Mutating a minibinder against a PocR domain-containing protein

The target is a PocR domain-containing protein from Eubacteriales.

Target sequence: MNVQSKKTSSGQSKILNYIDLETLKEILDAFMTTTNLVANIVDTEGRPLFSWNDIKKCSKFCKIIFQLQNGFRRCQGAYKRAGKQAAALGEPYIFRCPSGLIEWAAPIIIDGEHIGTIICGQVLMWEPEEFFWVELREMNNDITSDFQQLFEAAKPEFDTTEVFRAKFLKSDPLLSRVSGFGTEEKSKKA

Starting binder: MKKKKKKKMKKKLIKALFSMLKSIFNFFLDFLIKFFGGDDDEIKKEIKDELKEIKVKFLKKVS

Modelled complex:
């Protein structure tokens, strides 16, 4: 049983008063195809409107975390808190999720009411180093003991991010300066 | 709720959704500028200039 689908939004999600799920998913899929960023919508309690398994761009790393009840709950809590902060600001809020990824929460506000939050990102912009894997293990040891599975799932995220970075930074002198950043700047890791 | 009211509410949500999707993408591009530019304002400017074309293409697609 998928923990993400346990609470259907039939009686609780305010967004479904405005739009059907199919139309909403089409818009999110177009955004994800255009930008190559992961996106989903959560309610104000951080519960996803779409199962993360149905989000094409969702990383394997996060799908593993979401399959674990404590992992899913931890992410839900983080999305709830980030959504509240974004709504208070009236703009996207950048945060580091409990598993170490960079994410953005953008509030959906209708007539002054916060009715849902776009969760976008699942970004890991840093190449793996030994101490990063130690940190990743420590951040997730309360929800799993299968760290090899997590490490293997995380590797494609780095490769995808690295290719995306290279496409943006074509200049050889600029790229040379930036590429050194990922291997030696321990204190700049967030 | 009447069909007409529901269509108005749907349009209102779609407008809010596109506004926030544009905003979140702009925040992502700004993050890339800061992340790769670090403390060097000249490198940040170079990165911003290289991202301009991508930003324009995205805004055309969502408008």
């Amino acid at each position: 049983m998928n923990v993400q689908s346990k609470k259907t939004s039939s009686g609780q999600s305010k967004i479904l008063n405005y739009i059907d799920l199919e139309t909403l998913k089409e818009i999110l899929d177009a955004f994800m195809t255009t930008t190559n960023l992961v996106a989903n919508i959560v309610d104000t309690e951080g519960r996803p409107l779409f199962s993360w398994n149905d989000i094409k761009k969702c990383s394997k790393f996060c799908k593993i975390i979401f399959q674990l009840q404590n992992g899913f709950r931890r992410c839900q809590g983080a999305y709830k808190r980030a959504g509240k902060q974004a709504a208070a600001l009236g703009e996207p809020y950048i945060f580091r999720c409990p598993s170490g990824l960079i994410e953005w929460a953008a509030p959906i506000i209708i007539d002054g009411e916060h009715i849902g939050t776009i969760i976008c990102g699942q970004v890991l912009m840093w190449e793996p180093e030994e101490f990063f894997w130690v940190e990743l293990r420590e951040m997730n040891n309360d929800i799993t003991s299968d760290f090899q599975q997590l490490f293997e799932a995380a590797k494609p995220e780095f490769d995808t991010t690295e290719v995306f970075r290279a496409k943006f930074l074509k200049s050889d002198p600029l790229l040379s300066r930036v590429s050194g950043f990922g291997t030696e700047e321990k204190s700049k890791k967030a | 709720m009447k069909k007409k009211k529901k269509k108005k509410m749907k349009k209102k949500l779609i407008k809010a959704l596109f506004s926030m999707l544009k905003s979140i993408f702009n925040f992502f591009l700004d993050f890339l500028i800061k992340f790769f530019g670090g403390d060097d304002d000249e490198i940040k400017k170079e990165i911003k200039d290289e991202l301009k074309e991508i930003k324009v293409k995205f805004l055309k697609k969502v408008s």

Every structure and binding effect described here is a computational prediction, not a measurement.

The first variant carries L13M and F27Q, both in the binder's first helix, and is predicted to perform better than the starting design. Met13 keeps the leucine's contacts with target Tyr18, Ile19 and Ile110 and also reaches Ile108. Gln27, like the phenylalanine, lies against target Pro92, but it also hydrogen-bonds to that residue's backbone and meets Trp104. Either mutation could supply the gain, and this variant becomes the parent.

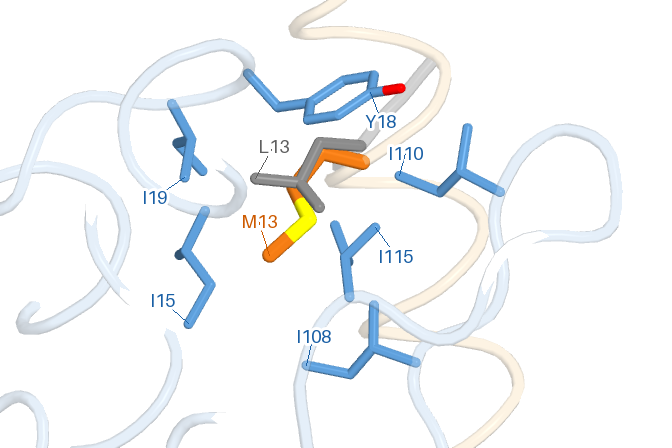
L13M beside target Tyr18, Ile19, Ile108 and Ile110, with the old side chain gray, the new one orange and target residues blue. These views use one predicted model apiece and draw its polar contacts as dashes; the text goes by what most predictions agree on, which may be fewer bonds.

Once L21P and F31M are introduced, the binder is predicted to become much weaker, with no reliable placement on the target. In the parent, Leu21 touches target Phe31 and Ile118, while the binder's own Phe31 touches Ile102 and Trp104. Proline disrupts helices, making it the likelier culprit, though losing the aromatic ring may also matter.

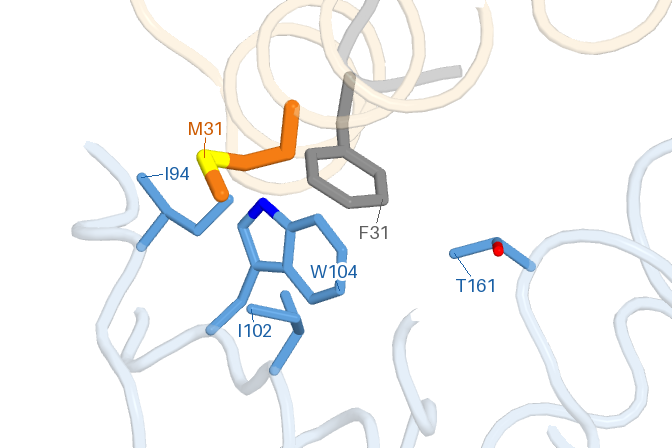
F31M near target Ile94, Ile102 and Trp104, with the variant overlaid on the parent's pose.

In the L17E, L32Q variant, the modelled hold on the target is far weaker, and no dependable pose emerges. Binder Leu17 normally nestles among target Leu24, Ile108 and Ile118, and Leu32 against Phe164 and Phe168. Burying glutamate's charge among those aliphatic side chains is probably costly, but glutamine's share is unknown.

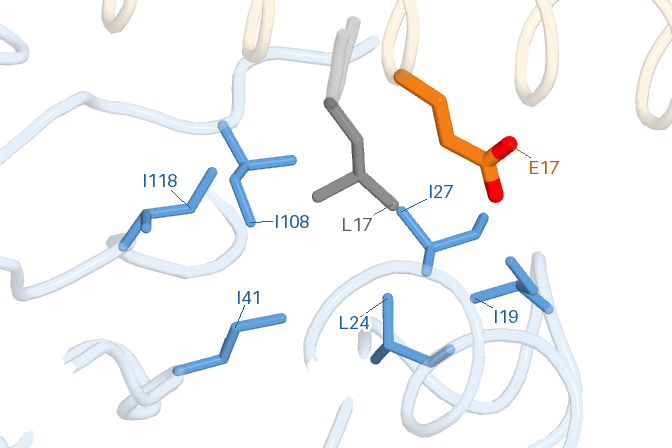
L17E among target Leu24, Ile27, Ile108 and Ile118.

Against the target, the L21Y, I43N form is predicted to perform worse than the parent. Tyr21 still meets target Phe31 but trades Ile118 for Thr35, and the binder shifts, perhaps because the ring is too bulky for leucine's place. In the second helix, Asn43 loses the isoleucine's contact with target Arg177, which may contribute too.

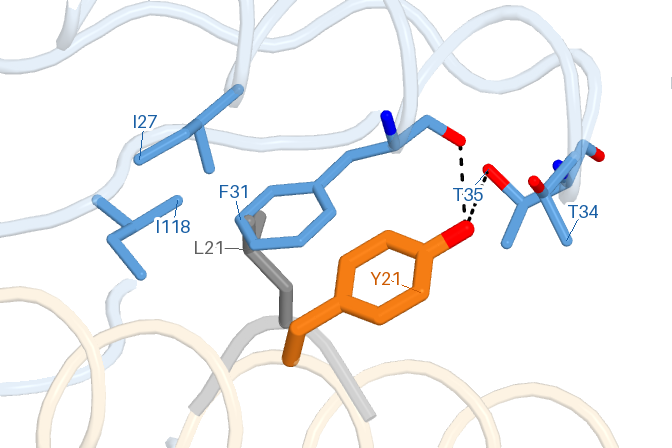
L21Y near target Phe31, Thr35 and Ile118.

With K10L and L17Q, the binder becomes far weaker in the prediction, and its position is uncertain. Leucine cannot make the salt bridge to target Asp20 or the hydrogen bond to Thr23 that Lys10 provides. Gln17 is uncharged, but it still brings a polar group to a hydrophobic site.

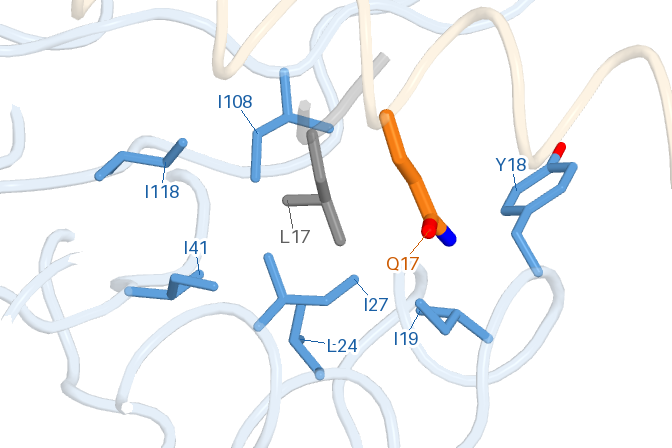
L17Q among target Ile19, Leu24, Ile108 and Ile118.

In the F35K, L51I variant, the predicted hold is weaker. Binder Phe35 rests on target Met125 and Thr161, which lysine only grazes, and Ile51 loosens the leucine's contact with target Phe168. Binder Phe28 and Phe31 also lose contacts, suggesting that this whole aromatic end of the helix sits less snugly.

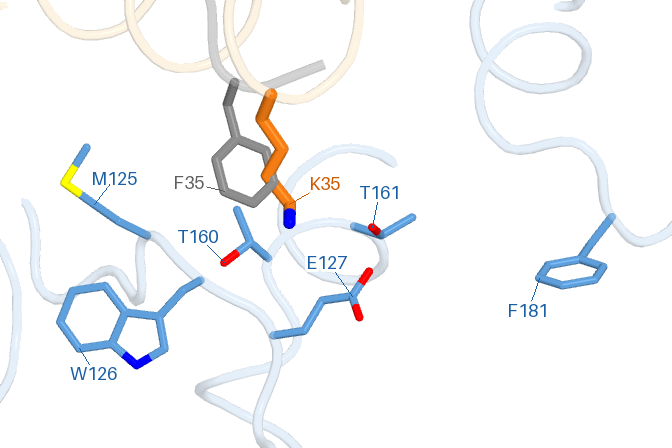
F35K near target Met125, Trp126 and Thr161.

The L17Q, F31L form is computed to perform far worse than the parent, again without a credible pose. Leu31 offers a smaller surface than the ring that meets target Ile102 and Trp104. Position 17 is never mutated alone, but its polar replacements accompany the same collapse with different partners, which points to a need for a hydrophobic side chain.

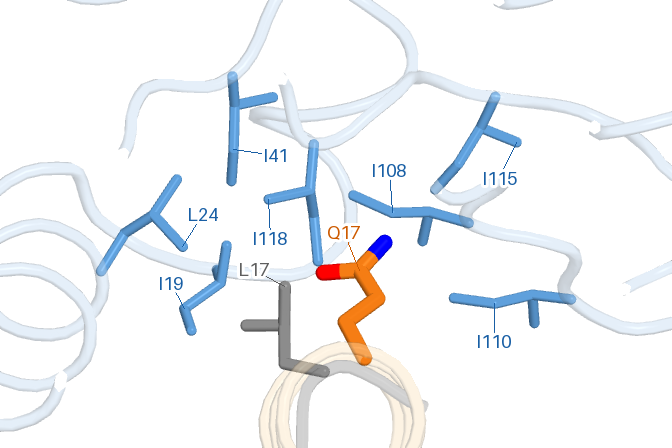
L17Q near target Leu24, Ile108 and Ile118, with the variant overlaid on the parent's pose.

Once K10Q and M13F are introduced, the predicted binding is neither tighter nor weaker. Gln10 gives up the bonds to target Asp20 and Thr23. Phe13 loses target Ile110 but spreads onto Ile15, Leu24 and Ile115. A gain may offset a loss, and the Lys10 salt bridge appears dispensable in this setting. The parent is retained.

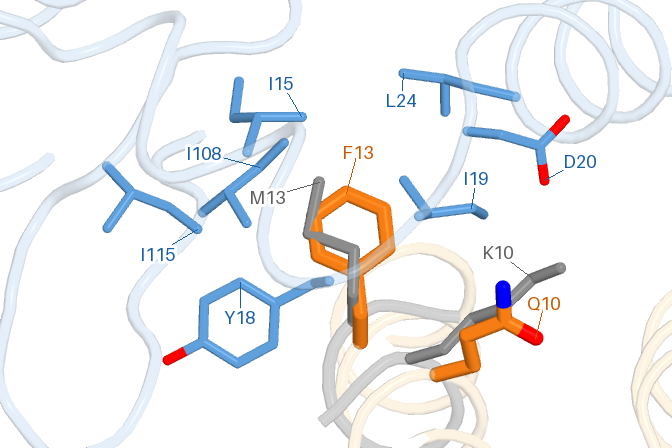
M13F and K10Q beside target Ile15, Tyr18, Ile19, Asp20 and Ile115.

In the I14T, E50R variant, the computed hold is weaker. Binder position 14 only brushes target Ile19 and Ile27, before and after. Glu50 touches target Leu169 and Lys170 and hydrogen-bonds to the latter's backbone, whereas Arg50 merely touches Lys170. The lost bond and a positive charge beside lysine may explain the decline.

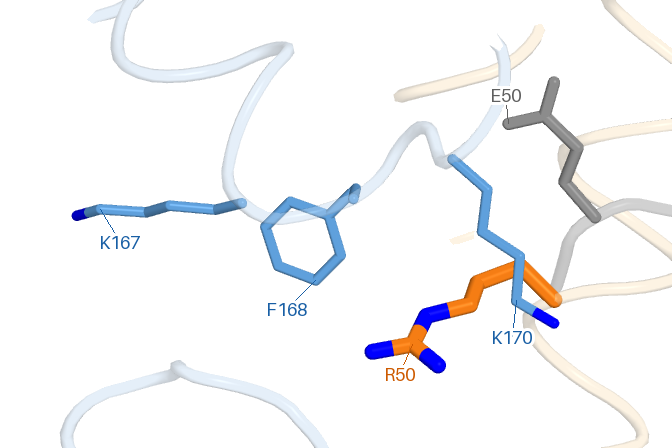
E50R near target Lys167, Phe168 and Lys170, with the parent overlaid on the new pose.

Against the target, the L32K, V62A form is predicted to outperform the parent. Lys32 gives up the leucine's contact with target Phe164, keeps Phe168 and forms a salt bridge with Asp172, while the pose shifts. Lysine suits such a site because its hydrocarbon stem can lie against a ring while its charged tip reaches an acid. Binder position 62 makes no lasting contact in either form, so L32K is the likelier cause, although it is not isolated. Both mutations pass into the new parent.

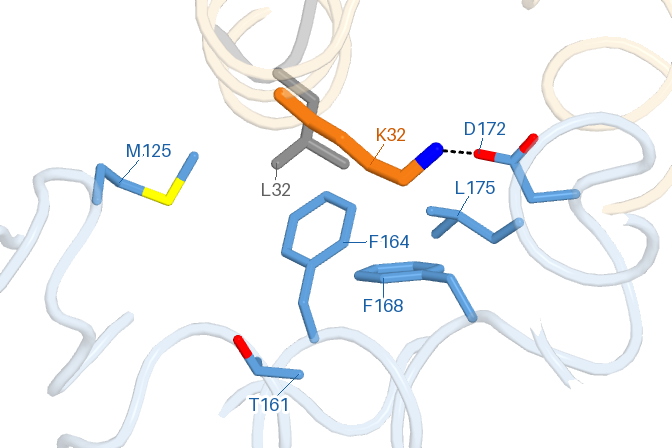
L32K beside target Phe164, Phe168 and Asp172.

With I14L and M20A, the binder is expected to become weaker. Leu14 settles against target Ile19, a modest change. Met20 spans target Pro92, Ala106 and Pro107, whereas the short Ala20 loses these and touches only Ile118. Binder Leu17 also slips away from Leu24 and Ile108, so an underfilled interface is a plausible explanation.

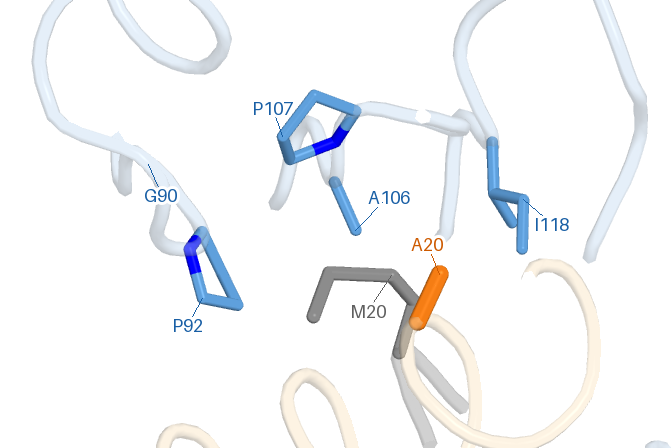
M20A near target Pro92, Ala106, Pro107 and Ile118.

In the M1S, F28Y variant, the predicted hold is essentially unchanged. Binder residue 1 has no persistent contact either way. Tyr28 preserves the phenylalanine's contacts with target Leu37 and Trp104 and adds Val123 and Phe164, without evident benefit. The parent stays.

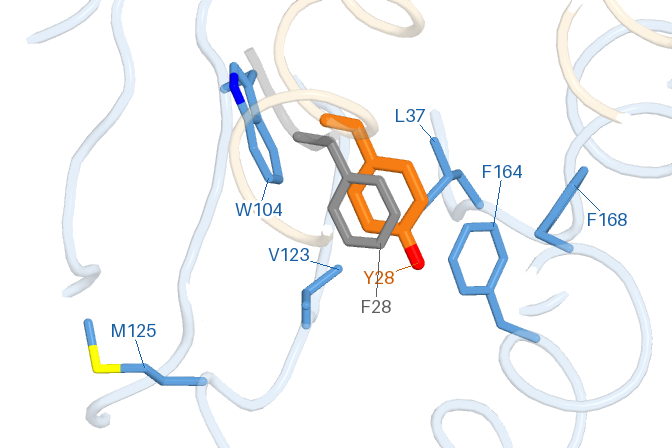
F28Y among target Leu37, Trp104, Val123 and Phe164.

The F28Y, F36L form is predicted to perform worse than the parent. Tyr28 makes the same contacts as before, plus a hydrogen bond to target Asp159. Leu36 reaches target Thr161 and Phe164, where Phe36 has no stable contact. Since F28Y is tolerated in the previous variant, suspicion falls on F36L, but the contacts do not explain the loss.

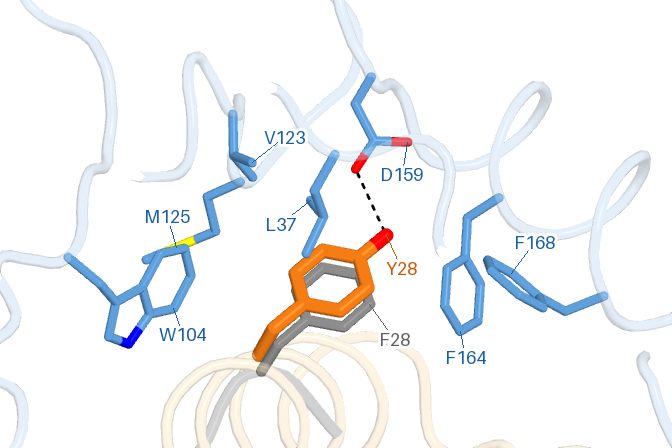
F28Y near target Leu37, Trp104, Asp159 and Phe164.

Once M9K and F28Y are introduced, the modelled binding is about as tight as the parent's. Lys9 leans on target Tyr18 as methionine does, presumably through its long stem. Tyr28 again keeps Leu37 and Trp104 and adds Phe164. Neither mutation is carried forward.

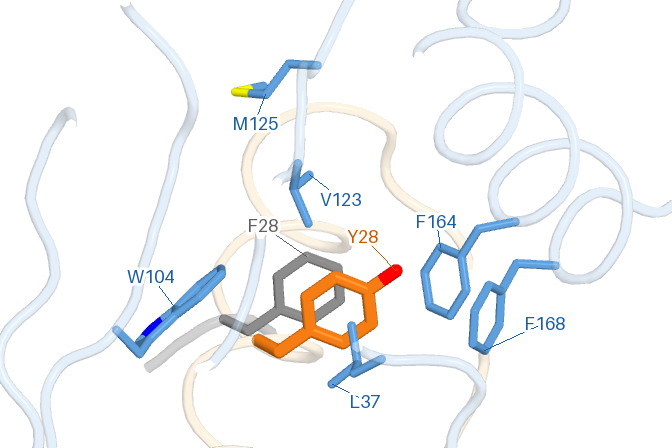
F28Y beside target Leu37, Trp104 and Phe164.

In the F28D, G37L variant, the predicted hold is far weaker, and the binder adopts a different pose. Asp28 leaves target Leu37 and Trp104 for Phe164 and Phe168. A small charged group is probably a poor substitute for a ring in this hydrophobic site. Binder position 37 makes no consistent contact, though replacing a flexible loop glycine could strain the fold.

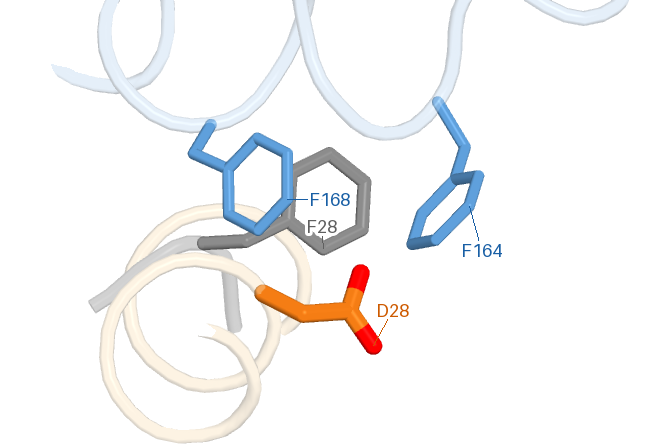
F28D near target Phe164 and Phe168, with the parent overlaid on the new pose.

The best design overall carries L13M, F27Q, L32K and V62A. It is predicted to bind far better than the starting design, with a confidently modelled interface.

Final binder: MKKKKKKKMKKKMIKALFSMLKSIFNQFLDFKIKFFGGDDDEIKKEIKDELKEIKVKFLKKAS

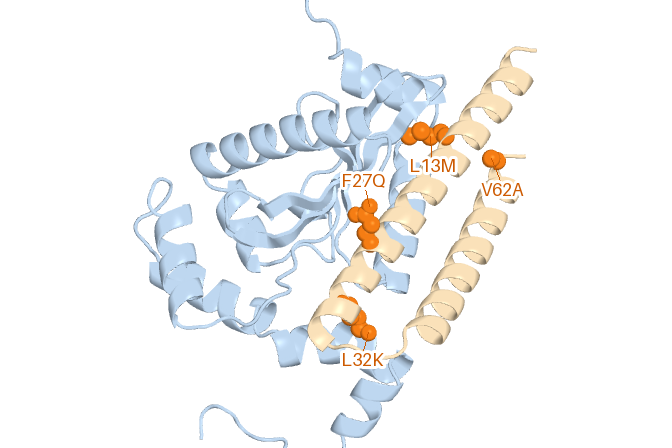
The final complex, with the target pale blue, the binder pale orange and the side chains that differ from the start as orange spheres.

For this target, the predictions favor a helix with a long hydrophobic face, although the paired mutations leave each residue's role an inference. At one end, binder position 13 takes methionine, or perhaps phenylalanine, against target Tyr18, Ile19 and Ile108. Leu17 and Leu21 cover the patch around target Ile118, Met20 fills the space by Pro92 and Ala106, and the unmutated Ile24 lies between Ile118 and Trp104. Further along, aromatic rings are favored at 28 and 31 against target Trp104, with phenylalanine or tyrosine acceptable at 28, and at 35 against Met125.

Polar side chains are favored where they find a partner: Gln27 with the Pro92 backbone and Trp104, Lys32 with Asp172, and, less critically, Lys10 with Asp20. The predictions argue against polar residues at 17, proline or tyrosine at 21, alanine at 20, aspartate at 28 and lysine at 35, and additional contacts alone do not guarantee a better predicted binder.